Mutating a minibinder against bacterial ribosomal protein uL6

The target was bacterial large ribosomal subunit protein uL6.

Target sequence: MSRIGKQLIKIPEGVEVKINDSVITIKGPKGELNQKIIPGFKIELKDGKISVVPIKKSKNTRSLWGLMRSLISNMTKGTVDGFEKKLEIEGVGYRASVSGDKLILNLGFSHPIEIEAPKGIEFRVDKNIITVSGIDKQLVGQIAADIRAKRKPEPYKGKGIRYFGEVIKRKAGKKAVAAG

Starting binder: DDPEEIIERLFEKYEKKAKKKGAKLDVQLAFLNTILRNYENEDKAEASGDKLVDRFENDDDFDFDFDDD

Predicted complex (target, then binder):
């Protein structure tokens, strides 16, 4: 049996959990998330804790059990504390700002790029640091990846958008400059 | 037709690829969510899973790992 899957998940203060058919809904101070339950598992609520229980055993029960628990654990953490991913914009004339629910990027294109925050996502900008935050861990990661994709770091001067702390593989520029 | 069997097949197909490429927990959870959202239409589930595999395998920068406990 999966050691992780058997672990109980404490329901934090201020979190409400509902189970309807095959969907678990977790509502916390920062918002609400829904998750489909893997067929072959049930979710039990008792004494302020969430338990993932296999109903039917299979070849992958142990793995699926742990993954289902991890999904629910992320939901409880996200609806209370949230998740965030930081990006760094680099380059002369490149800048980011927030206008309402939109992240505005000036990346040397003819027009600024506007990215609307999906429900549950918040953008913050402090100097050249872009922070994407929200309650849905997967959505935060995807939005951060989409932002970075708007102008990936170029290999010579490192201009563009990178994940905070990302090591940029740089090419030696001396050959290209000498050719002129 | 059995949802459990469909999910097991899709999980083995996509988990094996993710593990082979060293996917971290958050990427593994993305595959599982793709399966769970689409398993009732196997063609859609496989199309969605294959797209996620392509992104994971072909995007050296595909990384949304978080600092988890």
């Amino acid at each position: 049996m999966s050691r992780i899957g058997k672990q109980l998940i404490k329901i934090p203060e201020g979190v409400e959990v509902k189970i309807n058919d095959s969907v678990i809904t977790i509502k916390g101070p920062k918002g609400e998330l829904n998750q489909k339950i893997i067929p072959g598992f049930k979710i039990e609520l008792k004494d302020g804790k969430i338990s993932v229980v296999p109903i039917k055993k299979s070849k992958n029960t142990r793995s699926l059990w742990g993954l289902m628990r991890s999904l629910i654990s992320n939901m409880t953490k996200g609806t209370v504390d949230g998740f965030e991913k930081k990006l760094e914009i680099e380059g002369v004339g490149y800048r980011a700002s927030v206008s309402g629910d939109k992240l505005i990027l000036n990346l040397g294109f003819s027009h600024p790029i506007e990215i609307e925050a999906p429900k549950g996502i918040e953008f913050r900008v402090d100097k050249n640091i872009i922070t994407v935050s929200g309650i849905d861990k997967q959505l935060v990661g995807q939005i951060a990846a989409d932002i970075r994709a708007k102008r990936k770091p170029e290999p010579y001067k490192g201009k563009g958008i990178r994940y905070f702390g990302e090591v940029i593989k740089r090419k030696a520029g001396k050959k290209a400059v000498a050719a002129g | 037709d059995d949802p459990e069997e469909i999910i097991e097949r899709l999980f083995e197909k996509y988990e094996k690829k993710a593990k082979k490429k060293g996917a971290k927990l958050d990427v593994q959870l993305a595959f599982l969510n793709t399966i769970l959202r689409n398993y009732e239409n196997e063609d859609k589930a496989e199309a969605s899973g294959d797209k996620l595999v392509d992104r994971f395998e072909n995007d050296d920068d595909f990384d949304f790992d978080f600092d988890d406990d």

All structures and outcomes here were computed, with a prediction rather than an assay deciding each comparison.

1. The first mutant was Glu4Ala/Ile7Val/Gln28Ile. Binder Glu4 had met target Pro39, Gly40 and Lys56, Ile7 had rested on Pro39, and Gln28 had grazed Leu67. Swapping in these residues gave a stronger predicted binder, which became the parent. Ala4 and Val7 both touched target Pro39, while Ile28 packed against Leu67. That added hydrophobic contact may have outweighed the lost salt bridge to Lys56.

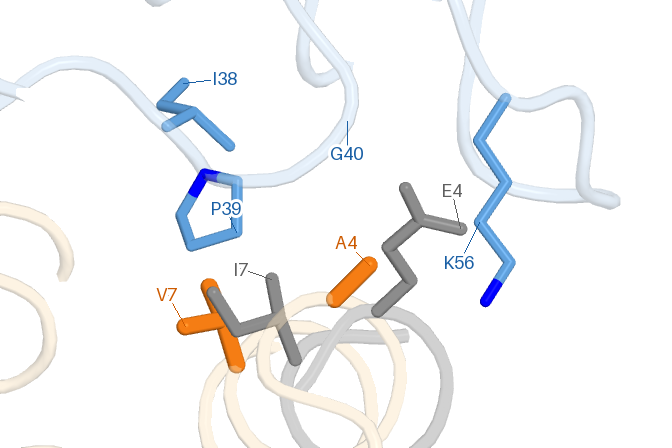
Glu4Ala/Ile7Val near target Pro39 and Lys56, with old side chains gray, new ones orange and target residues blue. Only one of the repeated predictions is pictured each time, with dashes for its possible hydrogen bonds; the text follows the consensus of the predictions, so the two can differ.

2. In the parent, Glu8 hydrogen-bonded to target Ser58 and touched Asn60, Ala30 brushed Gln138, and Glu40 had no stable partner. Glu8Asp/Ala30Met/Glu40Asp strengthened the predicted interaction and was carried forward. Asp8 hydrogen-bonded to target Ser58, Asn60 and the backbone of Lys59 and Asn60, Met30 made a backbone hydrogen bond to Gln138, and Asp40 stayed free. The shorter carboxylate probably fitted this loop better, although it was not tested alone.

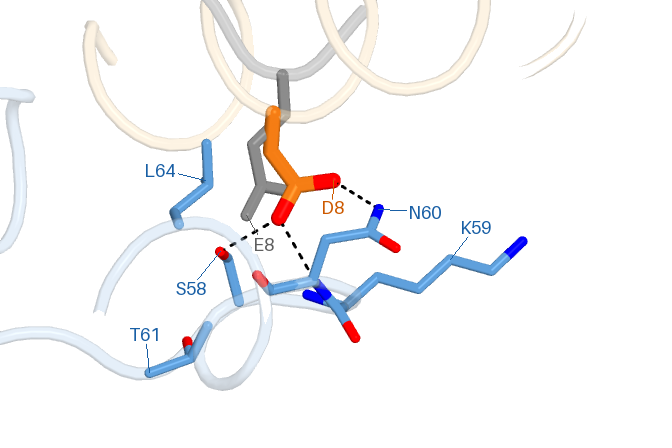
Glu8Asp beside target Ser58, Lys59 and Asn60.

3. Pro3Phe/Phe11Met/Glu12Asp altered the binder's contacts with target Pro39, the Leu64/Leu67 pair and Lys59, respectively. With these mutations, the binder was predicted to grip far more loosely than the parent. No reliable complex emerged. Removing the aromatic ring from the two leucines was a plausible cause, but not an isolated one.

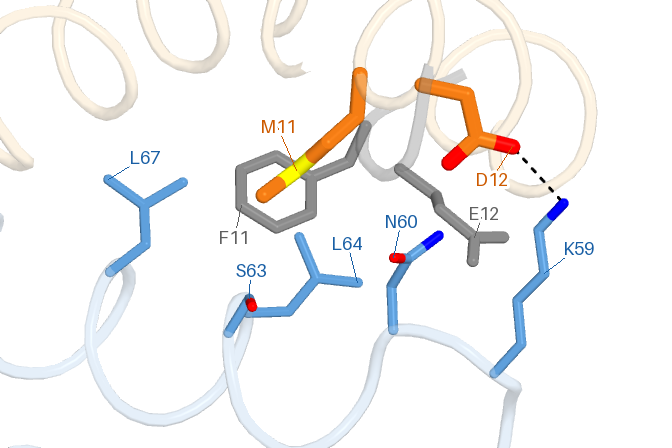
Phe11Met/Glu12Asp with target Lys59, Leu64 and Leu67.

4. Binder Asp26 formed a salt bridge with target Lys137 and a hydrogen bond with Gln138, Asp59 paired with Lys152, and Asp60 skimmed Lys174. Introducing Asp26Ser/Asp59Glu/Asp60Glu left a much weaker predicted binder. The binder shifted, Ser26 and Glu59 found no lasting partners, and Glu60 made a backbone hydrogen bond to target Arg148 but approached Glu166. Lost salt bridges and charge repulsion may both have contributed.

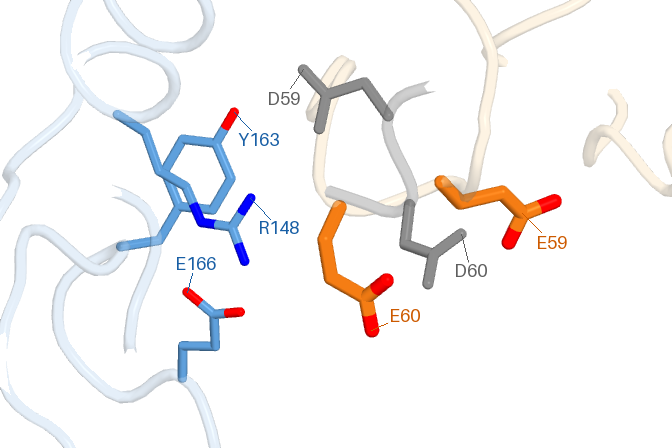
Asp59Glu/Asp60Glu near target Arg148 and Glu166, with the old binder laid onto the new pose.

5. Glu12Arg/Asp26Gly/Leu29Phe replaced the acids paired with target Lys59 and Lys137, and a leucine lying against Leu67, Ser70 and Leu71. The combination greatly weakened the modelled interaction. In a shifted pose, Phe29 kept the same neighbors, Arg12 touched target Asn60, and Gly26 made only a backbone hydrogen bond to Gln138. Giving up both salt bridges offered a likely explanation.

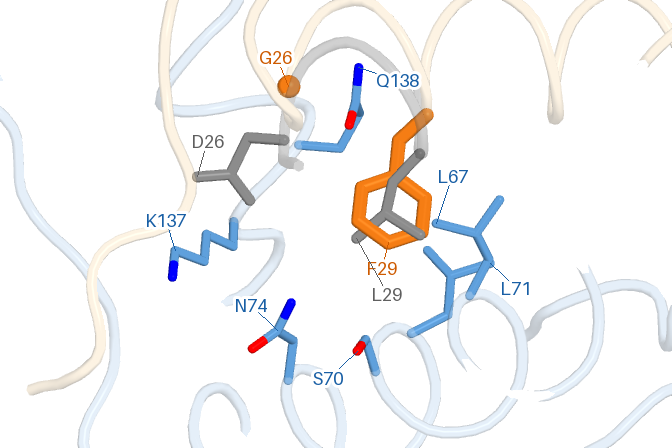
Asp26Gly/Leu29Phe with target Leu67, Leu71, Lys137 and Gln138.

6. Asp26Thr/Leu29Tyr/Arg37Glu changed the same partners of target Lys137 and the Leu67 patch, plus an arginine that scarcely reached Lys36. Once these mutations were made, the computed grip was far looser than the parent's. Tyr29 extended to target Gln138 and Glu37 paired with Lys36, but Thr26 lost Lys137. Every mutant lacking Asp26 had fared badly, suggesting that its charge mattered, though aromatic bulk at position 29 could have added to the cost.

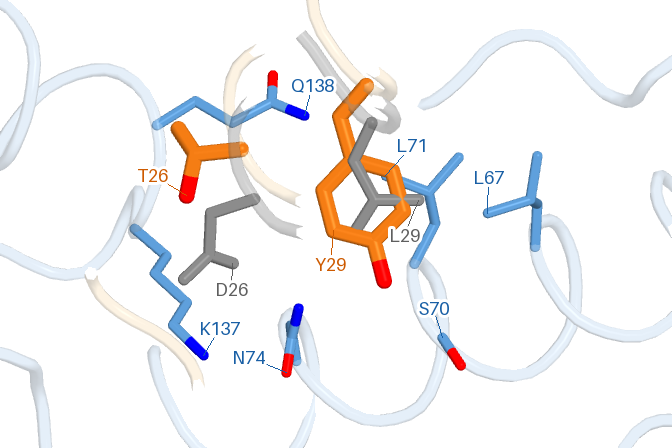
Asp26Thr/Leu29Tyr with target Leu67, Leu71, Lys137 and Gln138.

7. Binder Pro3 sat on target Pro39, Asn33 hydrogen-bonded to Gln35, and Asp63 had no regular contact. Swapping in Pro3Met/Asn33Thr/Asp63Glu produced a far weaker predicted binder. Met3 barely reached target Pro39, Thr33 exchanged the hydrogen bond for packing on Leu71, and Glu63 grazed Tyr163. Threonine was perhaps too short to replace the amide, and losing proline may have unsettled the start of the first helix.

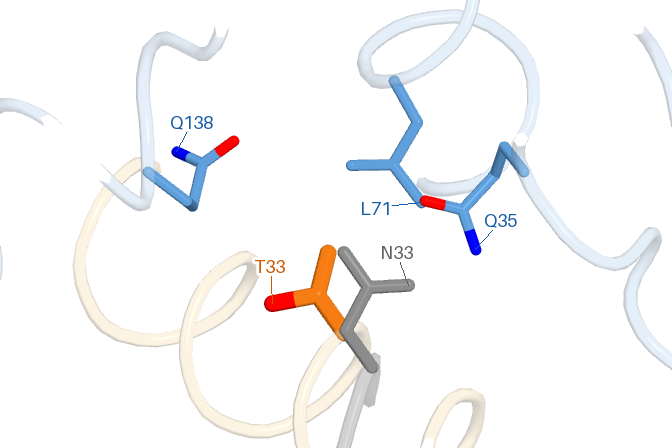
Asn33Thr among target Gln35, Leu71 and Gln138.

8. Glu12Asp/Ile28Val/Arg37Gln shortened binder residues that paired with target Lys59, packed against Leu67 and brushed Lys36, respectively. These mutations sharply weakened the predicted interaction. The binder moved, and although Asp12 kept the salt bridge and Gln37 hydrogen-bonded to target Lys36, Val28 lost Leu67. Valine was probably too small to reach it.

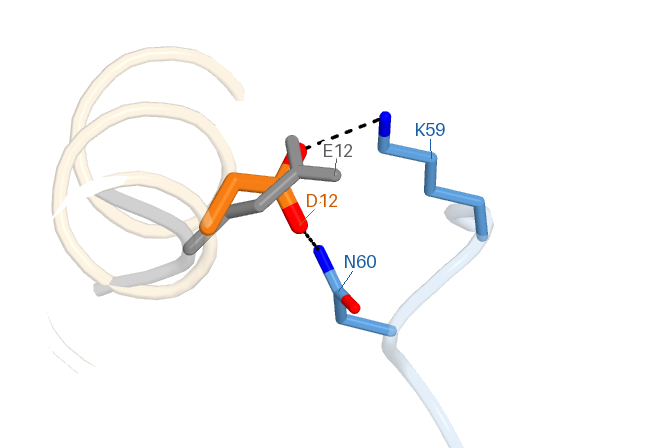
Glu12Asp beside target Lys59 and Asn60.

9. Phe11Arg/Lys19Ile/Asp63Ala changed the ring covering target Leu64 and Leu67 and two binder residues without steady partners. The mutant was expected to hold the target far more loosely than the parent did. Arg11 touched target Asn60 and Leu64 and hydrogen-bonded to Ser63, but left Leu67; Ile19 and Ala63 added little. A charged group seemed a poor substitute for a ring on this hydrophobic surface.

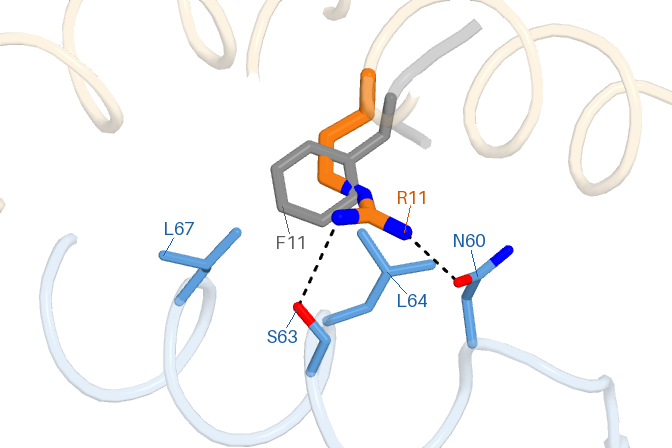
Phe11Arg with target Asn60, Ser63, Leu64 and Leu67.

10. Binder Asp2 paired with target Lys56, Leu32 nestled against Ile38 and Leu67, and Asp63 was unengaged. Introducing Asp2Gln/Leu32Trp/Asp63Glu left a much poorer predicted binder. It could not be placed with confidence, so there were no contacts to interpret. Tryptophan may have been too large for the site, and the lost charge at position 2 may also have counted.

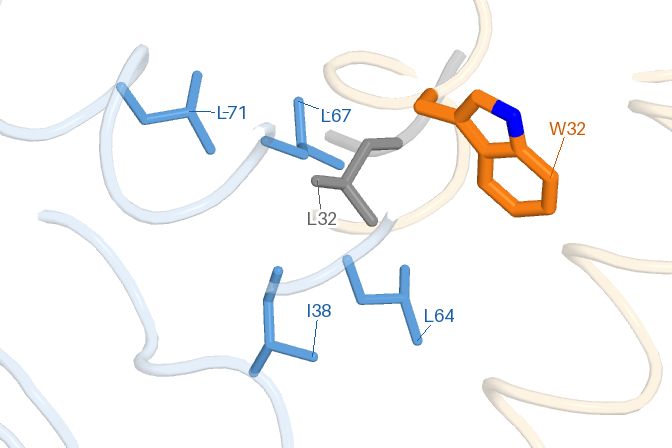
Leu32Trp near target Ile38 and Leu67.

11. Ile28Leu/Arg37Tyr/Phe62Asn replaced the binder isoleucine on target Leu67 and two residues lightly touching Lys36 and Ala145. It weakened the computed interaction, though less severely than the other losing mutants so far. Tyr37 packed on target Lys36 and hydrogen-bonded to its backbone, and Asn62 grazed Lys152. Leu28, like valine, lost Leu67, suggesting that isoleucine's shape mattered as well as its size.

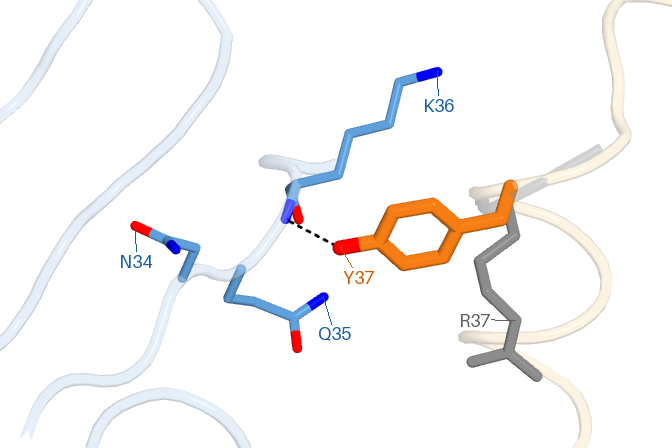
Arg37Tyr beside target Gln35 and Lys36.

12. Binder Gly22 had no steady contact, Leu36 lay against target Ile38 with a backbone hydrogen bond to Lys36, and Asp60 skimmed Lys174. Once Gly22Ile/Leu36Val/Asp60Glu was made, the predicted grip was much looser than the parent's. Val36 touched only target Lys36, while Ile22 and Glu60 stayed free. Losing Ile38 was a likely cost, and replacing a loop glycine may have strained the binder.

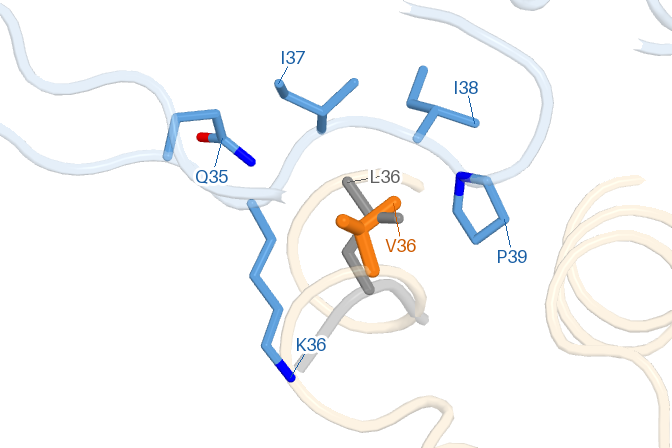
Leu36Val near target Lys36 and Ile38.

13. Binder Glu5 had no stable partner, Glu12 paired with target Lys59, and Leu25 brushed Leu67 and Ser70. Swapping in Glu5Asp/Glu12Ser/Leu25His gave a stronger predicted binder, the new parent. Asp5 formed a salt bridge with target Lys56, Ser12 hydrogen-bonded to Asn60, and His25 hydrogen-bonded to Ser70. Together these polar contacts apparently more than replaced the Lys59 salt bridge, which was therefore dispensable in this setting.

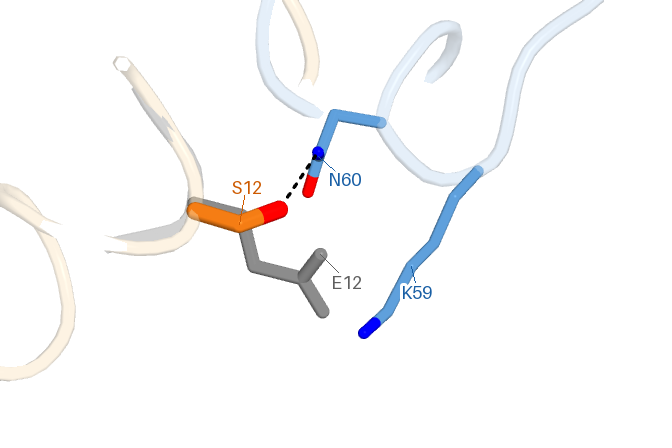
Glu12Ser beside target Lys59 and Asn60.

14. Asp2Ile/Arg37Ser/Asp61Ser replaced the binder acids paired with target Lys56 and Lys152, along with the arginine near Lys36. The mutations greatly weakened the predicted interaction. The pose changed, Ile2 and Ser37 made only glancing contacts, and Ser61 retained just a backbone hydrogen bond to target Tyr163. The two missing salt bridges probably contributed.

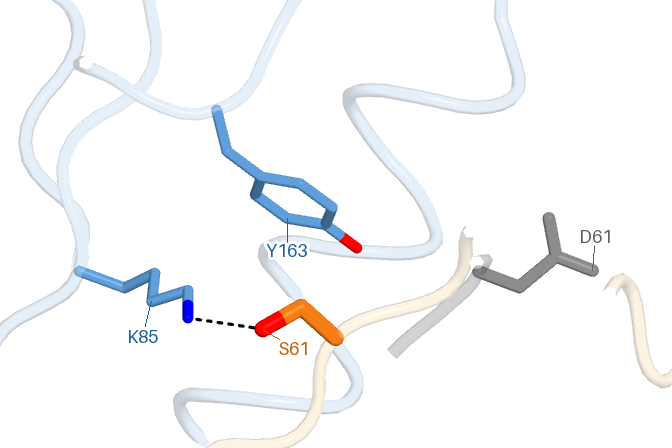
Asp61Ser near target Lys85 and Tyr163, with the old binder laid onto the new pose.

15. Binder Asp8 hydrogen-bonded to target Ser58 and Asn60, Leu32 packed among Ile38, Leu64 and Leu67, and Asp67 grazed Lys77. With Asp8Ser/Leu32Gln/Asp67Gln in place, the modelled grip was far looser than the parent's. No trustworthy pose was found. Either disrupting the hydrogen bonds or putting an amide into the hydrophobic patch could have been responsible.

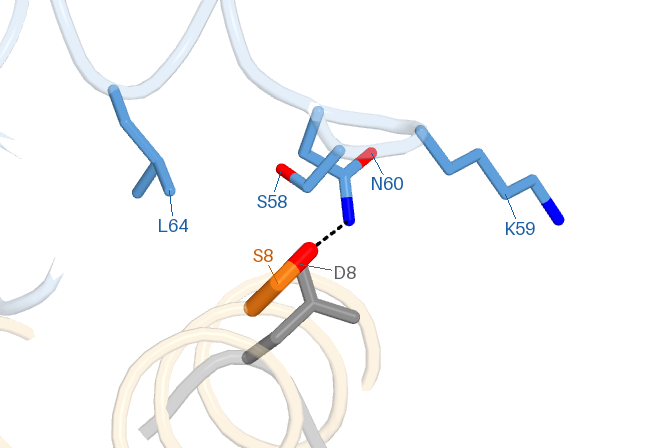
Asp8Ser beside target Ser58 and Asn60.

16. Binder Arg55 paired with target Asp146 and hydrogen-bonded to the Ala145 backbone, Asn58 was free, and Asp65 made a backbone hydrogen bond to Lys85. Introducing Arg55Glu/Asn58Glu/Asp65Asn left a far weaker predicted binder. In the shifted complex neither glutamate had a steady partner, and Asn65 barely touched target Lys85. Reversing the charge opposite Asp146 was the likeliest cause.

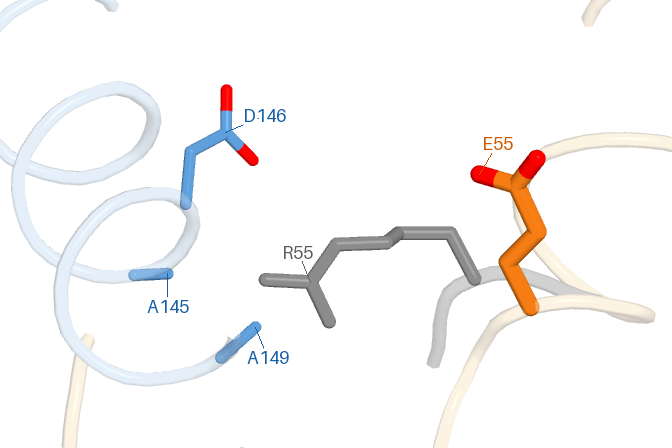
Arg55Glu near target Ala145 and Asp146.

The best design was mutant 13, which also carried the mutations of mutants 1 and 2. It was predicted to bind far better than the starting binder, with a confidently modelled interface.

Final binder: DDPADIVDRLFSKYEKKAKKKGAKHDVILMFLNTILRNYDNEDKAEASGDKLVDRFENDDDFDFDFDDD

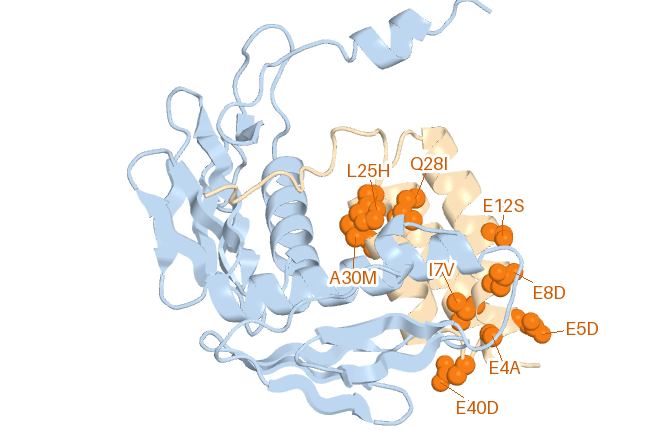
The final complex, with the target pale blue, the binder pale orange and side chains that differ from the start as orange spheres.

Because mutations always came in threes, the preferences at single positions remained inferences. The predictions favored a well-fitted hydrophobic center, with binder Phe11, Ile28, Leu29, Leu32 and Leu36 covering target Ile38, Leu64, Leu67 and Leu71. Binder Pro3, Ala4 and Val7 provided compact contacts with target Pro39, while Phe62, Phe64 and Phe66 lay along the target helix from Lys137 to Ala145.

Around that center, the predictions favored hydrogen-bonding side chains: binder Asp8 and Ser12 at the target's Ser58–Asn60 loop, His25 at target Ser70, and Asn33 at target Gln35 and Gln138. They also favored complementary charges, with binder Asp2 and Asp5 facing target Lys56, Asp26 facing Lys137, Asp61 facing Lys152, and Arg55 facing Asp146. The changes to avoid, on these predictions, were resizing the central hydrophobic residues or making them polar, removing salt bridges without compensating contacts, and placing an acid near target Asp146 or Glu166.